A minibinder for CFA/I fimbrial subunit D

The target, CFA/I fimbrial subunit D from Pseudomonadota: MRGSTHARRRLADRVKMLLASDLSRRWTLAEIGEEIGSSPVYLTQVFKQVEGMPLYRYQLQLRLARALDLLGKMDDLSALAAELGFSSHSHFTNVFRQAYGRSPAEFRQSSRGMAPLIT

The starting binder, 93 residues long: MDALELAALVHYELIQSPLSPKIMKEANKIHRKATKIAKKAEKKGSKKEAIKAAKKILKLLEKLLKKTKSKTDRKGLKAAIAIVKEFIKFLKK

A model of the two together, with the target as the first chain:
């Protein structure tokens, strides 16, 4: 278990480093497998076992955390979605809403709703 | 790993690929069908049913590949097909 766990943790860490190196890149499992030297099925199984969540959900969480940082800096939500590697504005909106309970536009408007009260 | 996870991996591979809009629409249709197939297999819970589901998903992808001419689109579809084939081999061990 421990030797196997250590080796599996190293593989998962390499995947995490790869994903973090370029959040805008739309990594396929085939491309990740080529970079890591592992098959797509095996690497996704190991990643899920080590991290407790699927690789694709982990990547999504990284992008959504970055989205929170960018929402105050970028008005164009389609450009923001592209910057984070989402294939479309609607896909970004859906996953953002599932994660944070509100759309990106609603989330930003709630933050800015206090500004009109001050003005 | 089960058939629902396979359907998710296949869909992830395809939406991350630079597919043409036409083929992406077909890939999304396949995902909806694959999810229904996988849910049926999950209710039954056996490895045998998961393999059956994976083979149905494989047929859907292979049908799309046969009518796909673009090298870029074919590359993405072939990668998704390879994932399904690997999943079947994994379950048969």
């Amino acid at each position: 278990m421990r030797g196997s766990t250590h080796a599996r943790r190293r593989l998962a860490d390499r995947v995490k480093m790869l994903l973090a190196s370029d959040l805008s890149r739309r990594w396929t499992l085939a491309e990740i497998g080529e970079e890591i030297g592992s098959s797509p099925v095996y690497l996704t199984q190991v990643f899920k076992q080590v991290e407790g969540m699927p690789l694709y959900r982990y990547q999504l969480q990284l992008r959504l955390a970055r989205a929170l940082d960018l929402l105050g800096k970028m008005d164009d939500l389609s450009a923001l979605a592209a910057e984070l590697g989402f294939s479309s504005h609607s896909h970004f909106t859906n996953v953002f809403r599932q994660a944070y309970g509100r759309s990106p536009a609603e989330f930003r408007q709630s933050s800015r709703g206090m500004a009109p009260l001050i003005t | 790993m089960d058939a629902l996870e396979l359907a998710a991996l296949v869909h992830y591979e395809l939406i991350q690929s630079p597919l043409s809009p036409k083929i992406m629409k077909e890939a999304n249709k396949i995902h909806r069908k694959a999810t229904k197939i996988a849910k049926k297999a999950e209710k039954k819970g056996s490895k045998k049913e998961a393999i059956k589901a994976a083979k149905k998903i494989l047929k859907l992808l292979e049908k799309l590949l046969k009518k796909t001419k673009s090298k870029t689109d074919r590359k993405g579809l072939k990668a998704a097909i390879a994932i399904v084939k690997e999943f079947i081999k994994f379950l048969k061990k």

The site spanned a target loop (R26, W27, T28) and neighbouring helices carrying L29, A30, P40, V41, T44, Q45, K48, Y56 and Q59. Binder helix 1 ran from the target's K48, past Y56 and L29, to the loop, while binder helix 4 covered the target's P40, V41 and Q45. Every structure and binding effect described here is a computational prediction, not a measurement.

Each trial made substitutions in the best design so far and was compared with it. Substitutions always refer to the binder, and were discarded unless described as kept.

Trial 1. E86R replaced a helix 4 glutamate that lay against the target's V41 and hydrogen-bonded to its backbone and to S39. The substitution was predicted to make the design bind worse. The variant could not be placed reliably on the target. A carboxylate can accept hydrogen bonds from a hydroxyl and a backbone NH, whereas arginine is a donor, so the starting design may have lost an anchor.

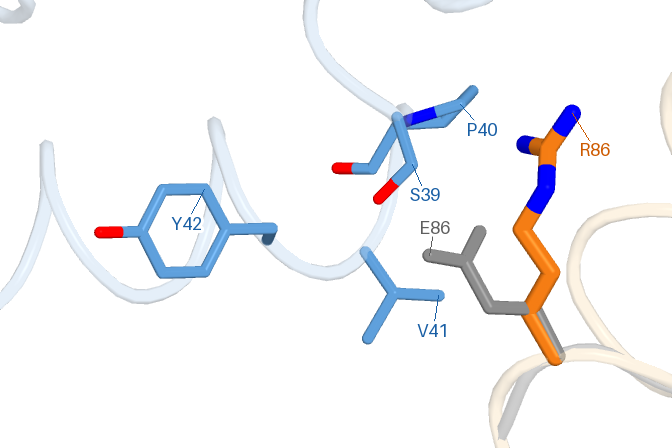
E86R overlaid on the earlier pose near target S39 and V41, with the old side chain gray, the new one orange and target residues blue. Each close-up shows one of several predicted models, with close polar atoms joined by dashes; the discussion ignores those that don't recur across predictions.

Trial 2. E86I replaced the same glutamate, and F90A a helix 4 ring resting on the target's Q45. Together they weakened predicted binding. No dependable arrangement emerged. Isoleucine's side chain cannot hydrogen-bond and alanine covers little surface, so either could have been responsible.

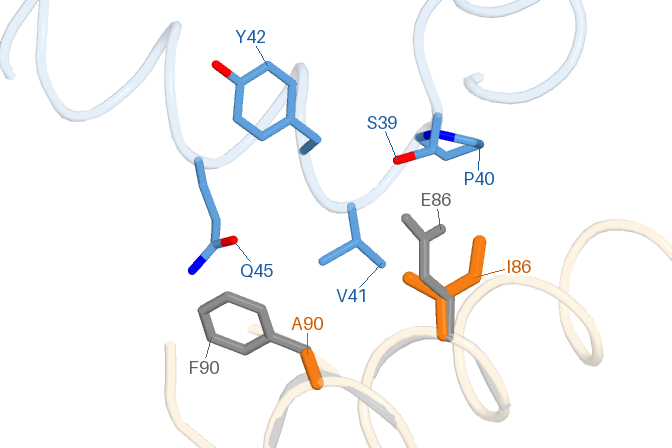
E86I and F90A overlaid on the earlier pose, near target S39, V41 and Q45.

Trial 3. S17D changed a loop serine that only grazed the target's R26 and T28. Here, predicted binding suffered, and the binder's placement became uncertain. An aspartate near an arginine might look attractive, but so faint an original contact did not explain the result.

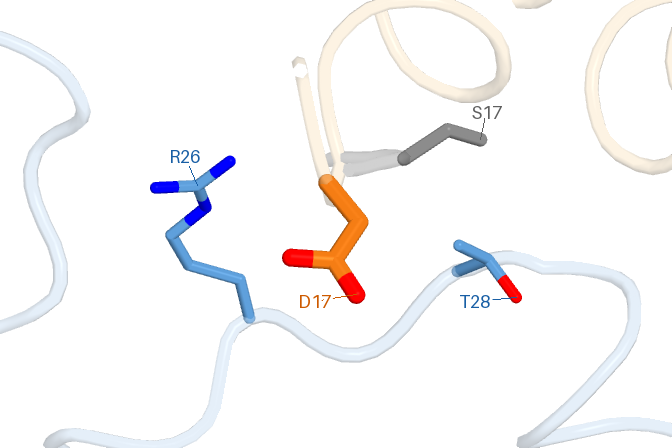
S17D overlaid on the earlier pose, beside target R26 and T28.

Trial 4. E13N was paired with E86I. The binder's E13, in helix 1, lay against the target's T28 and L29 and hydrogen-bonded to the backbone of L29 and A30; E86 met the target's S39 and V41. The pair made the design bind worse in the prediction, with no settled position on the target. Both glutamates probably served backbone NH groups, which a shorter, neutral asparagine and a nonpolar isoleucine would suit less well.

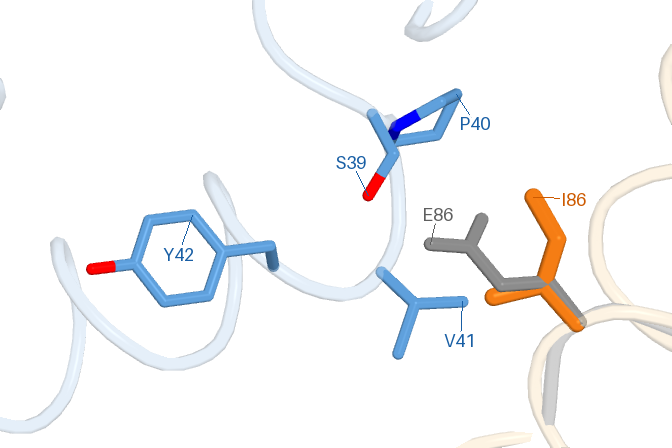
E86I overlaid on the earlier pose, near target S39, P40 and V41.

Trial 5. D2L and A8P both fell in helix 1, where D2 had no lasting target contact and A8 touched the target's Y56. They strengthened predicted binding and were kept. The new L2 still had no steady partner, and P8 still met the target's Y56. Proline's ring can stack on a tyrosine, but it also strains helices, and the unchanged contacts left the gain unexplained.

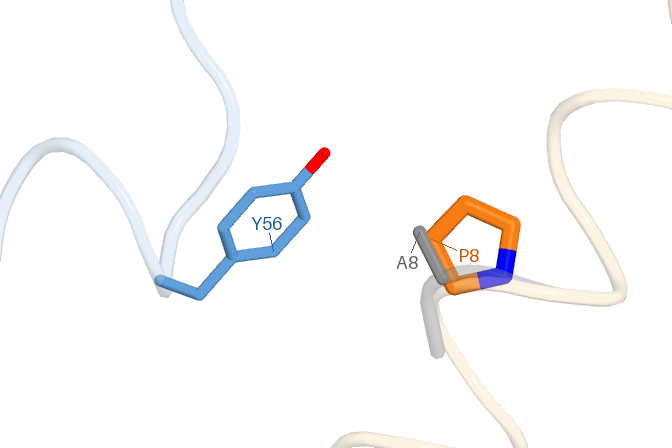
A8P beside target Y56.

Trial 6. Y12N and Q16E altered helix 1. The binder's Y12 touched the target's L29, L55 and Y56 and hydrogen-bonded to Q59 and the W27 backbone; Q16 lay along the target's R26, W27 and T28, also bonding to that backbone. Predicted binding was essentially unaffected. N12 retained only the target's Y56 and Q59, while E16 stayed against W27 and T28 and formed a salt bridge with the target's R63. The new charge pair may have offset the lost packing and backbone bonds.

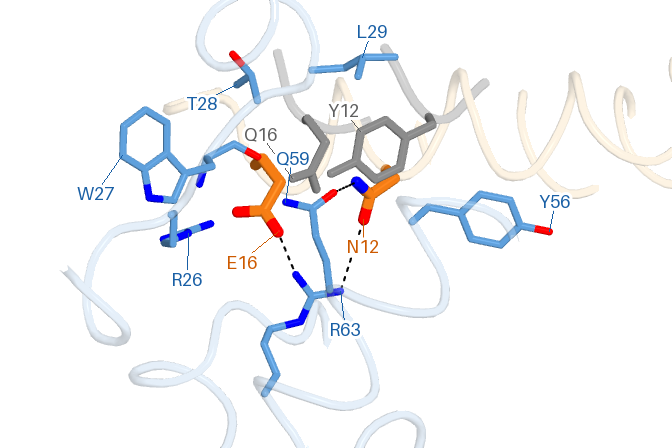
Y12N and Q16E among target W27, L29, Y56, Q59 and R63.

Trial 7. N28H and E42D changed helix 2 residues that had no steady contact with the target. The pair was predicted to make the design bind better, and was kept. Neither new residue engaged the target, so the contacts offered no explanation, though an effect on the binder's own fold was possible.

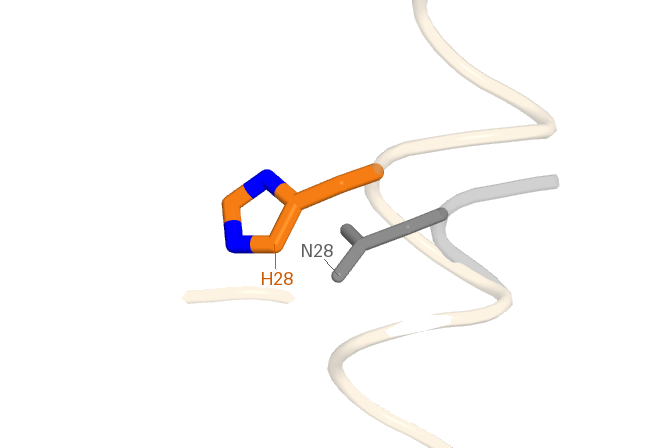
N28H, with no target residue close enough to draw.

Trial 8. L9E replaced a helix 1 leucine nestled against the target's L29, T44 and Y56, and E13S replaced the glutamate bonded to the target's L29 and A30 backbone. They greatly weakened predicted binding, leaving no trustworthy model of the complex. Burying a charge on a largely nonpolar patch is costly, and serine was probably too short to reach the backbone.

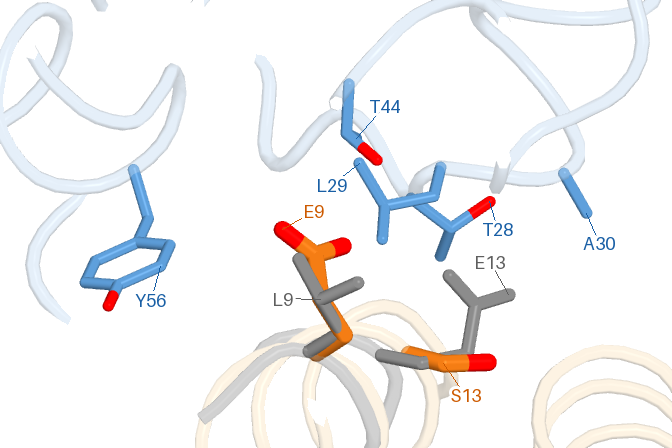
L9E and E13S overlaid on the earlier pose, near target L29, A30, T44 and Y56.

Trial 9. Q16N shortened the glutamine that lay along the target's R26, W27 and T28 and bonded to the W27 backbone. With this substitution, predicted binding improved greatly, and it was kept. N16 made the same contacts, so they did not account for the gain. One possibility is that a shorter amide gave up less flexibility in forming the same hydrogen bond.

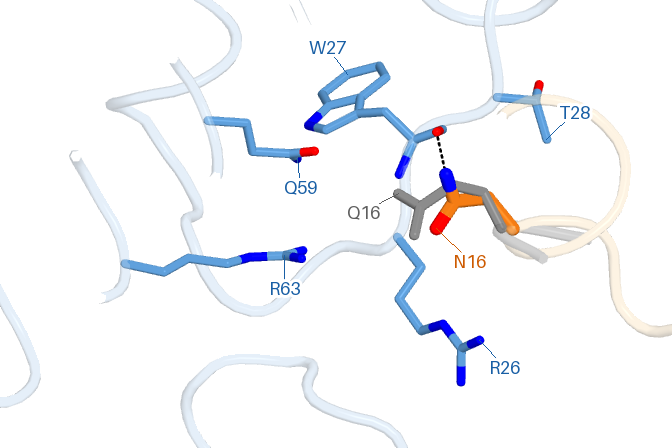
Q16N beside target R26, W27 and T28.

Trial 10. L9W enlarged the leucine then touching the target's L29 and T44, and I83A trimmed a helix 4 isoleucine touching the target's L29 and P40. The pair made the design bind far worse in the prediction. Its docking became unreliable. Tryptophan may have crowded the space around the target's L29, alanine may have left a gap there, or both.

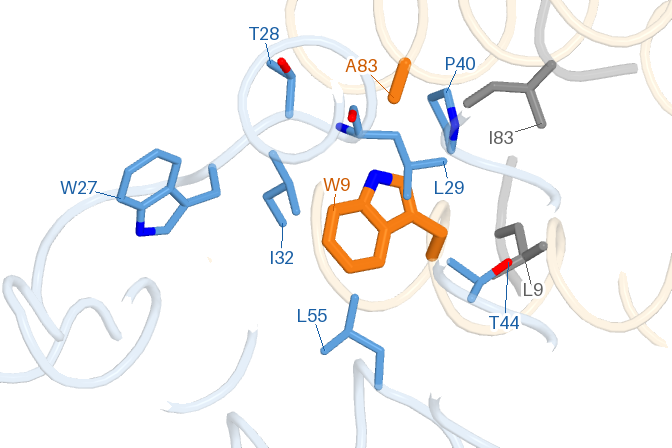
L9W and I83A around target L29, P40 and T44.

Trial 11. E5D shortened a helix 1 glutamate that hydrogen-bonded to the target's Q45 and formed a salt bridge with K48. E13V replaced the glutamate bonded to the target's L29 and A30 backbone. Together they sharply weakened predicted binding, and no clear binding position remained. Valine's side chain cannot accept hydrogen bonds, which made it a plausible cause, but this trial could not separate the two.

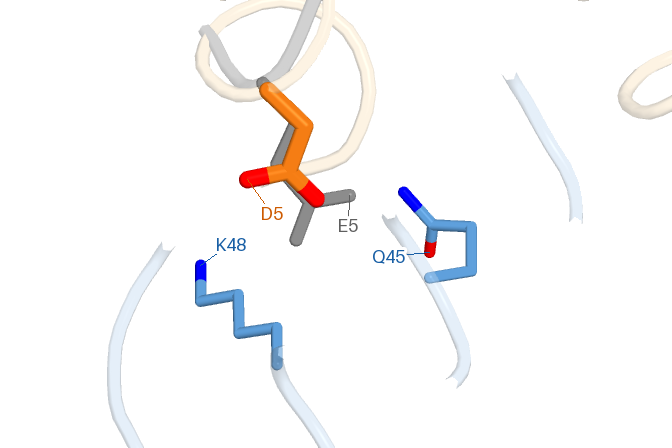
E5D overlaid on the earlier pose, near target Q45 and K48.

Trial 12. P8F, I83F and F87M came together. The binder's P8 touched the target's Y56, I83 touched L29 and P40, and F87, in helix 4, touched V41. Predicted binding improved, and all three were kept. F8 stayed against the target's Y56, F83 added V41 and T44 to its partners, and M87 added Q45. The binder's E86 lost its hydrogen bonds to the target's S39 and V41 backbone. Broader nonpolar packing probably outweighed that loss, though no single substitution could yet be credited.

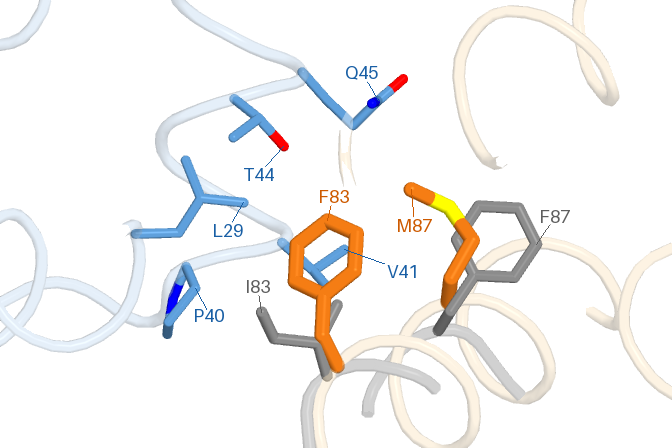
I83F and F87M against target L29, P40, V41, T44 and Q45.

Trial 13. Y12F removed the hydroxyl from a tyrosine that touched the target's L29, Y56 and Q59 and hydrogen-bonded to Q59 and the W27 backbone. It was predicted to make the design bind no differently. F12 lost those bonds but kept the packing and also reached the target's T28 and L55. The bonds may have barely repaid the cost of taking the hydroxyl out of water.

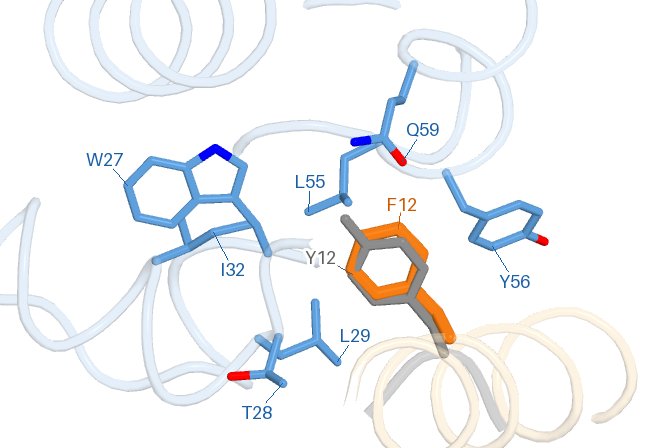
Y12F among target W27, T28, L29, L55, Y56 and Q59.

Trial 14. L9M, M87V and F90N were combined. The binder's L9 touched the target's L29, T44 and Y56, while M87 and F90 both covered V41 and Q45. The set weakened predicted binding. M9 kept its partners and added the target's P54, but V87 lost Q45, N90 only brushed V41 and Q45, and the binder's F83 lost the target's T44. Thinner coverage by helix 4 was the likeliest reason.

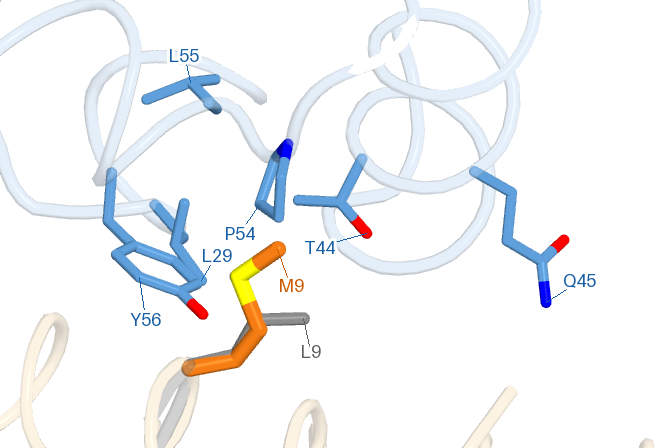
L9M near target L29, T44, P54 and Y56.

Trial 15. E5D, Y12N and F83I each shrank a side chain. The binder's E5 paired with the target's K48, Y12 bridged W27, L29, Y56 and Q59, and F83 covered L29, P40, V41 and T44. Predicted binding suffered badly. D5 kept the salt bridge and bonded to the target's Y56; N12 touched Y56 and bonded to Q59 and R63; I83 reached only L29 and P40. The binder's E86 regained the target's S39, but L9 lost the target's Y56 and M87 lost Q45. The added hydrogen bonds apparently could not replace the packing.

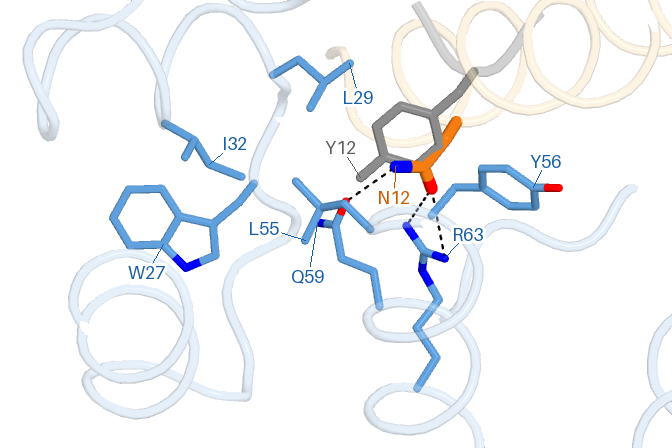
Y12N near target W27, L29, Y56, Q59 and R63.

Trial 16. E5D was made alone, at the glutamate that lay against the target's K48 and paired with its charge. The design was predicted to bind about as well as before. D5 preserved the salt bridge and added a hydrogen bond to the target's Y56. Either acid seemed adequate, pointing suspicion toward the accompanying substitutions in trials 11 and 15.

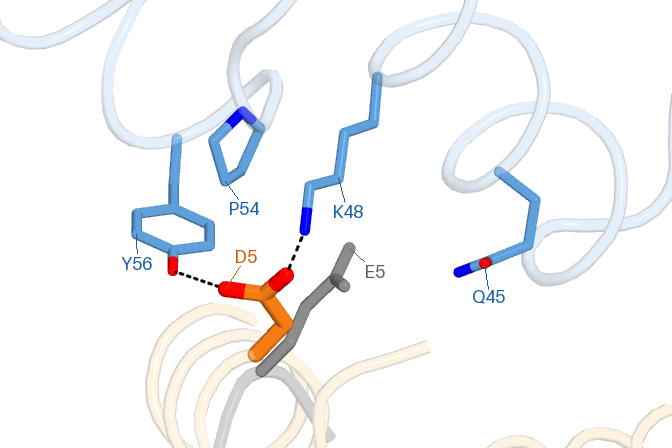
E5D beside target K48 and Y56.

Trial 17. A3L changed a helix 1 residue without a steady target contact. F83I and M87F restored the starting residues where F83 covered the target's L29, P40, V41 and T44, and M87 covered V41 and Q45. The combination weakened predicted binding. L3 found no lasting partner, I83 lost the target's V41 and T44, and F87 lost Q45. The binder's L9 also left the target's Y56, and F90 left V41. Although E86 recovered its hydrogen bonds, packing again seemed to matter more.

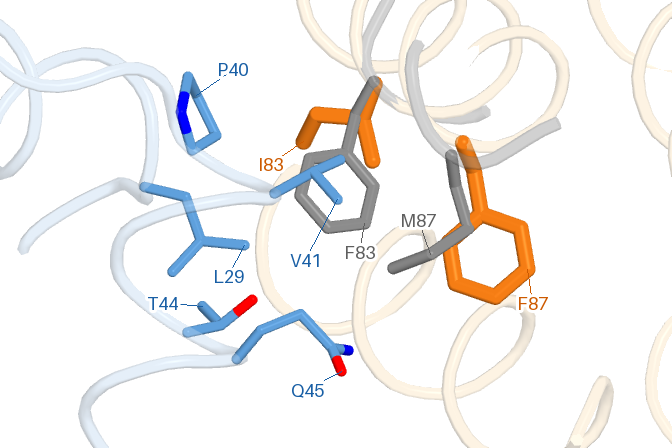
F83I and M87F near target L29, P40, V41, T44 and Q45.

Trial 18. E5Q neutralized the partner of the target's K48, and F83D replaced the ring covering the target's L29, P40, V41 and T44. With these two, predicted binding suffered severely, and the complex could not be modelled convincingly. An aspartate on that mostly nonpolar patch was probably costly, and glutamine's inability to form a salt bridge may have added to the loss.

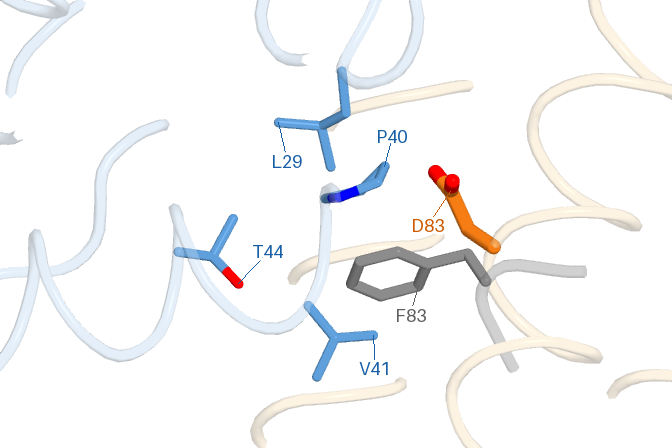
F83D near target L29, P40, V41 and T44.

Trial 19. Y12F was combined with F83I, changing the tyrosine bonded to the target's W27 and Q59 and the ring spanning L29, P40, V41 and T44. The pair was predicted to make the design bind far worse. F12 kept its packing without the hydrogen bonds, while I83 reached only the target's L29 and P40. The binder's E86 regained its bonds, and M87 lost the target's Q45. Because Y12F alone had been neutral, losing F83 was the probable cause, perhaps compounded by the missing hydroxyl.

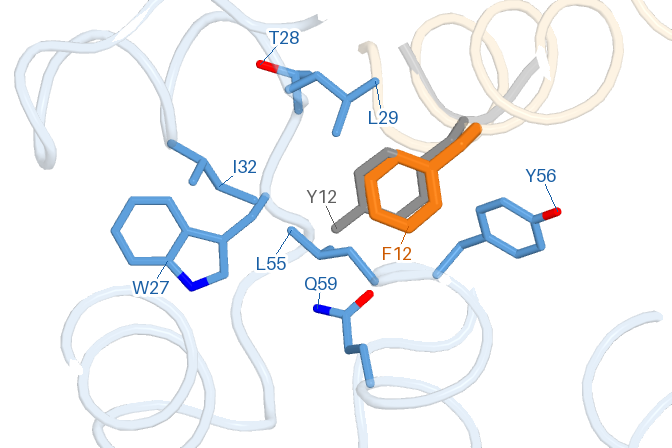
Y12F near target W27, L29, Y56 and Q59.

The best design overall came from trial 12. It carried D2L, A8F, Q16N, N28H, E42D, I83F and F87M, had a confidently modelled interface, and was predicted to bind far better than the starting design.

Its sequence: MLALELAFLVHYELINSPLSPKIMKEAHKIHRKATKIAKKADKKGSKKEAIKAAKKILKLLEKLLKKTKSKTDRKGLKAAIAFVKEMIKFLKK

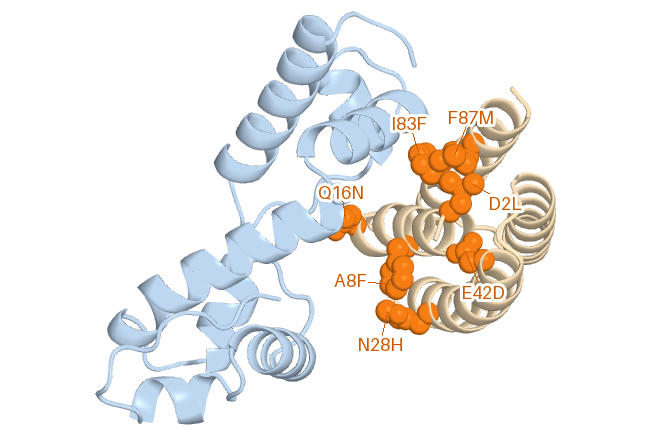
The final complex, with the target pale blue, the binder pale orange and side chains that differ from the start as orange spheres.

For this target, the predictions favored broad nonpolar coverage of its L29, P40, V41 and T44. Phenylalanine at binder position 83 supplied it, and every variant with a smaller residue there fared worse than the design it came from. Leucine at binder position 9 covered the target's L29, T44 and Y56, with F8 also against Y56. The binder's M87 and F90 covered the target's V41 and Q45.

Among polar contacts, the predictions favored asparagine at binder position 16 for the target's W27 backbone, glutamate at 13 for the L29 and A30 backbone, and either acid at 5 for K48. Binder position 12 accepted tyrosine or phenylalanine. The hydrogen bonds of the binder's E86 appeared useful at first but dispensable once packing had grown.

The predictions argued against charge at binder positions 9 or 83, tryptophan at 9, small residues at 87 and 90, and shorter replacements for E13, although each was tested only alongside other substitutions. E86R and S17D were each unfavorable alone in the starting design. Above all, the models discouraged trading nonpolar packing around the target's L29 and V41 for extra hydrogen bonds.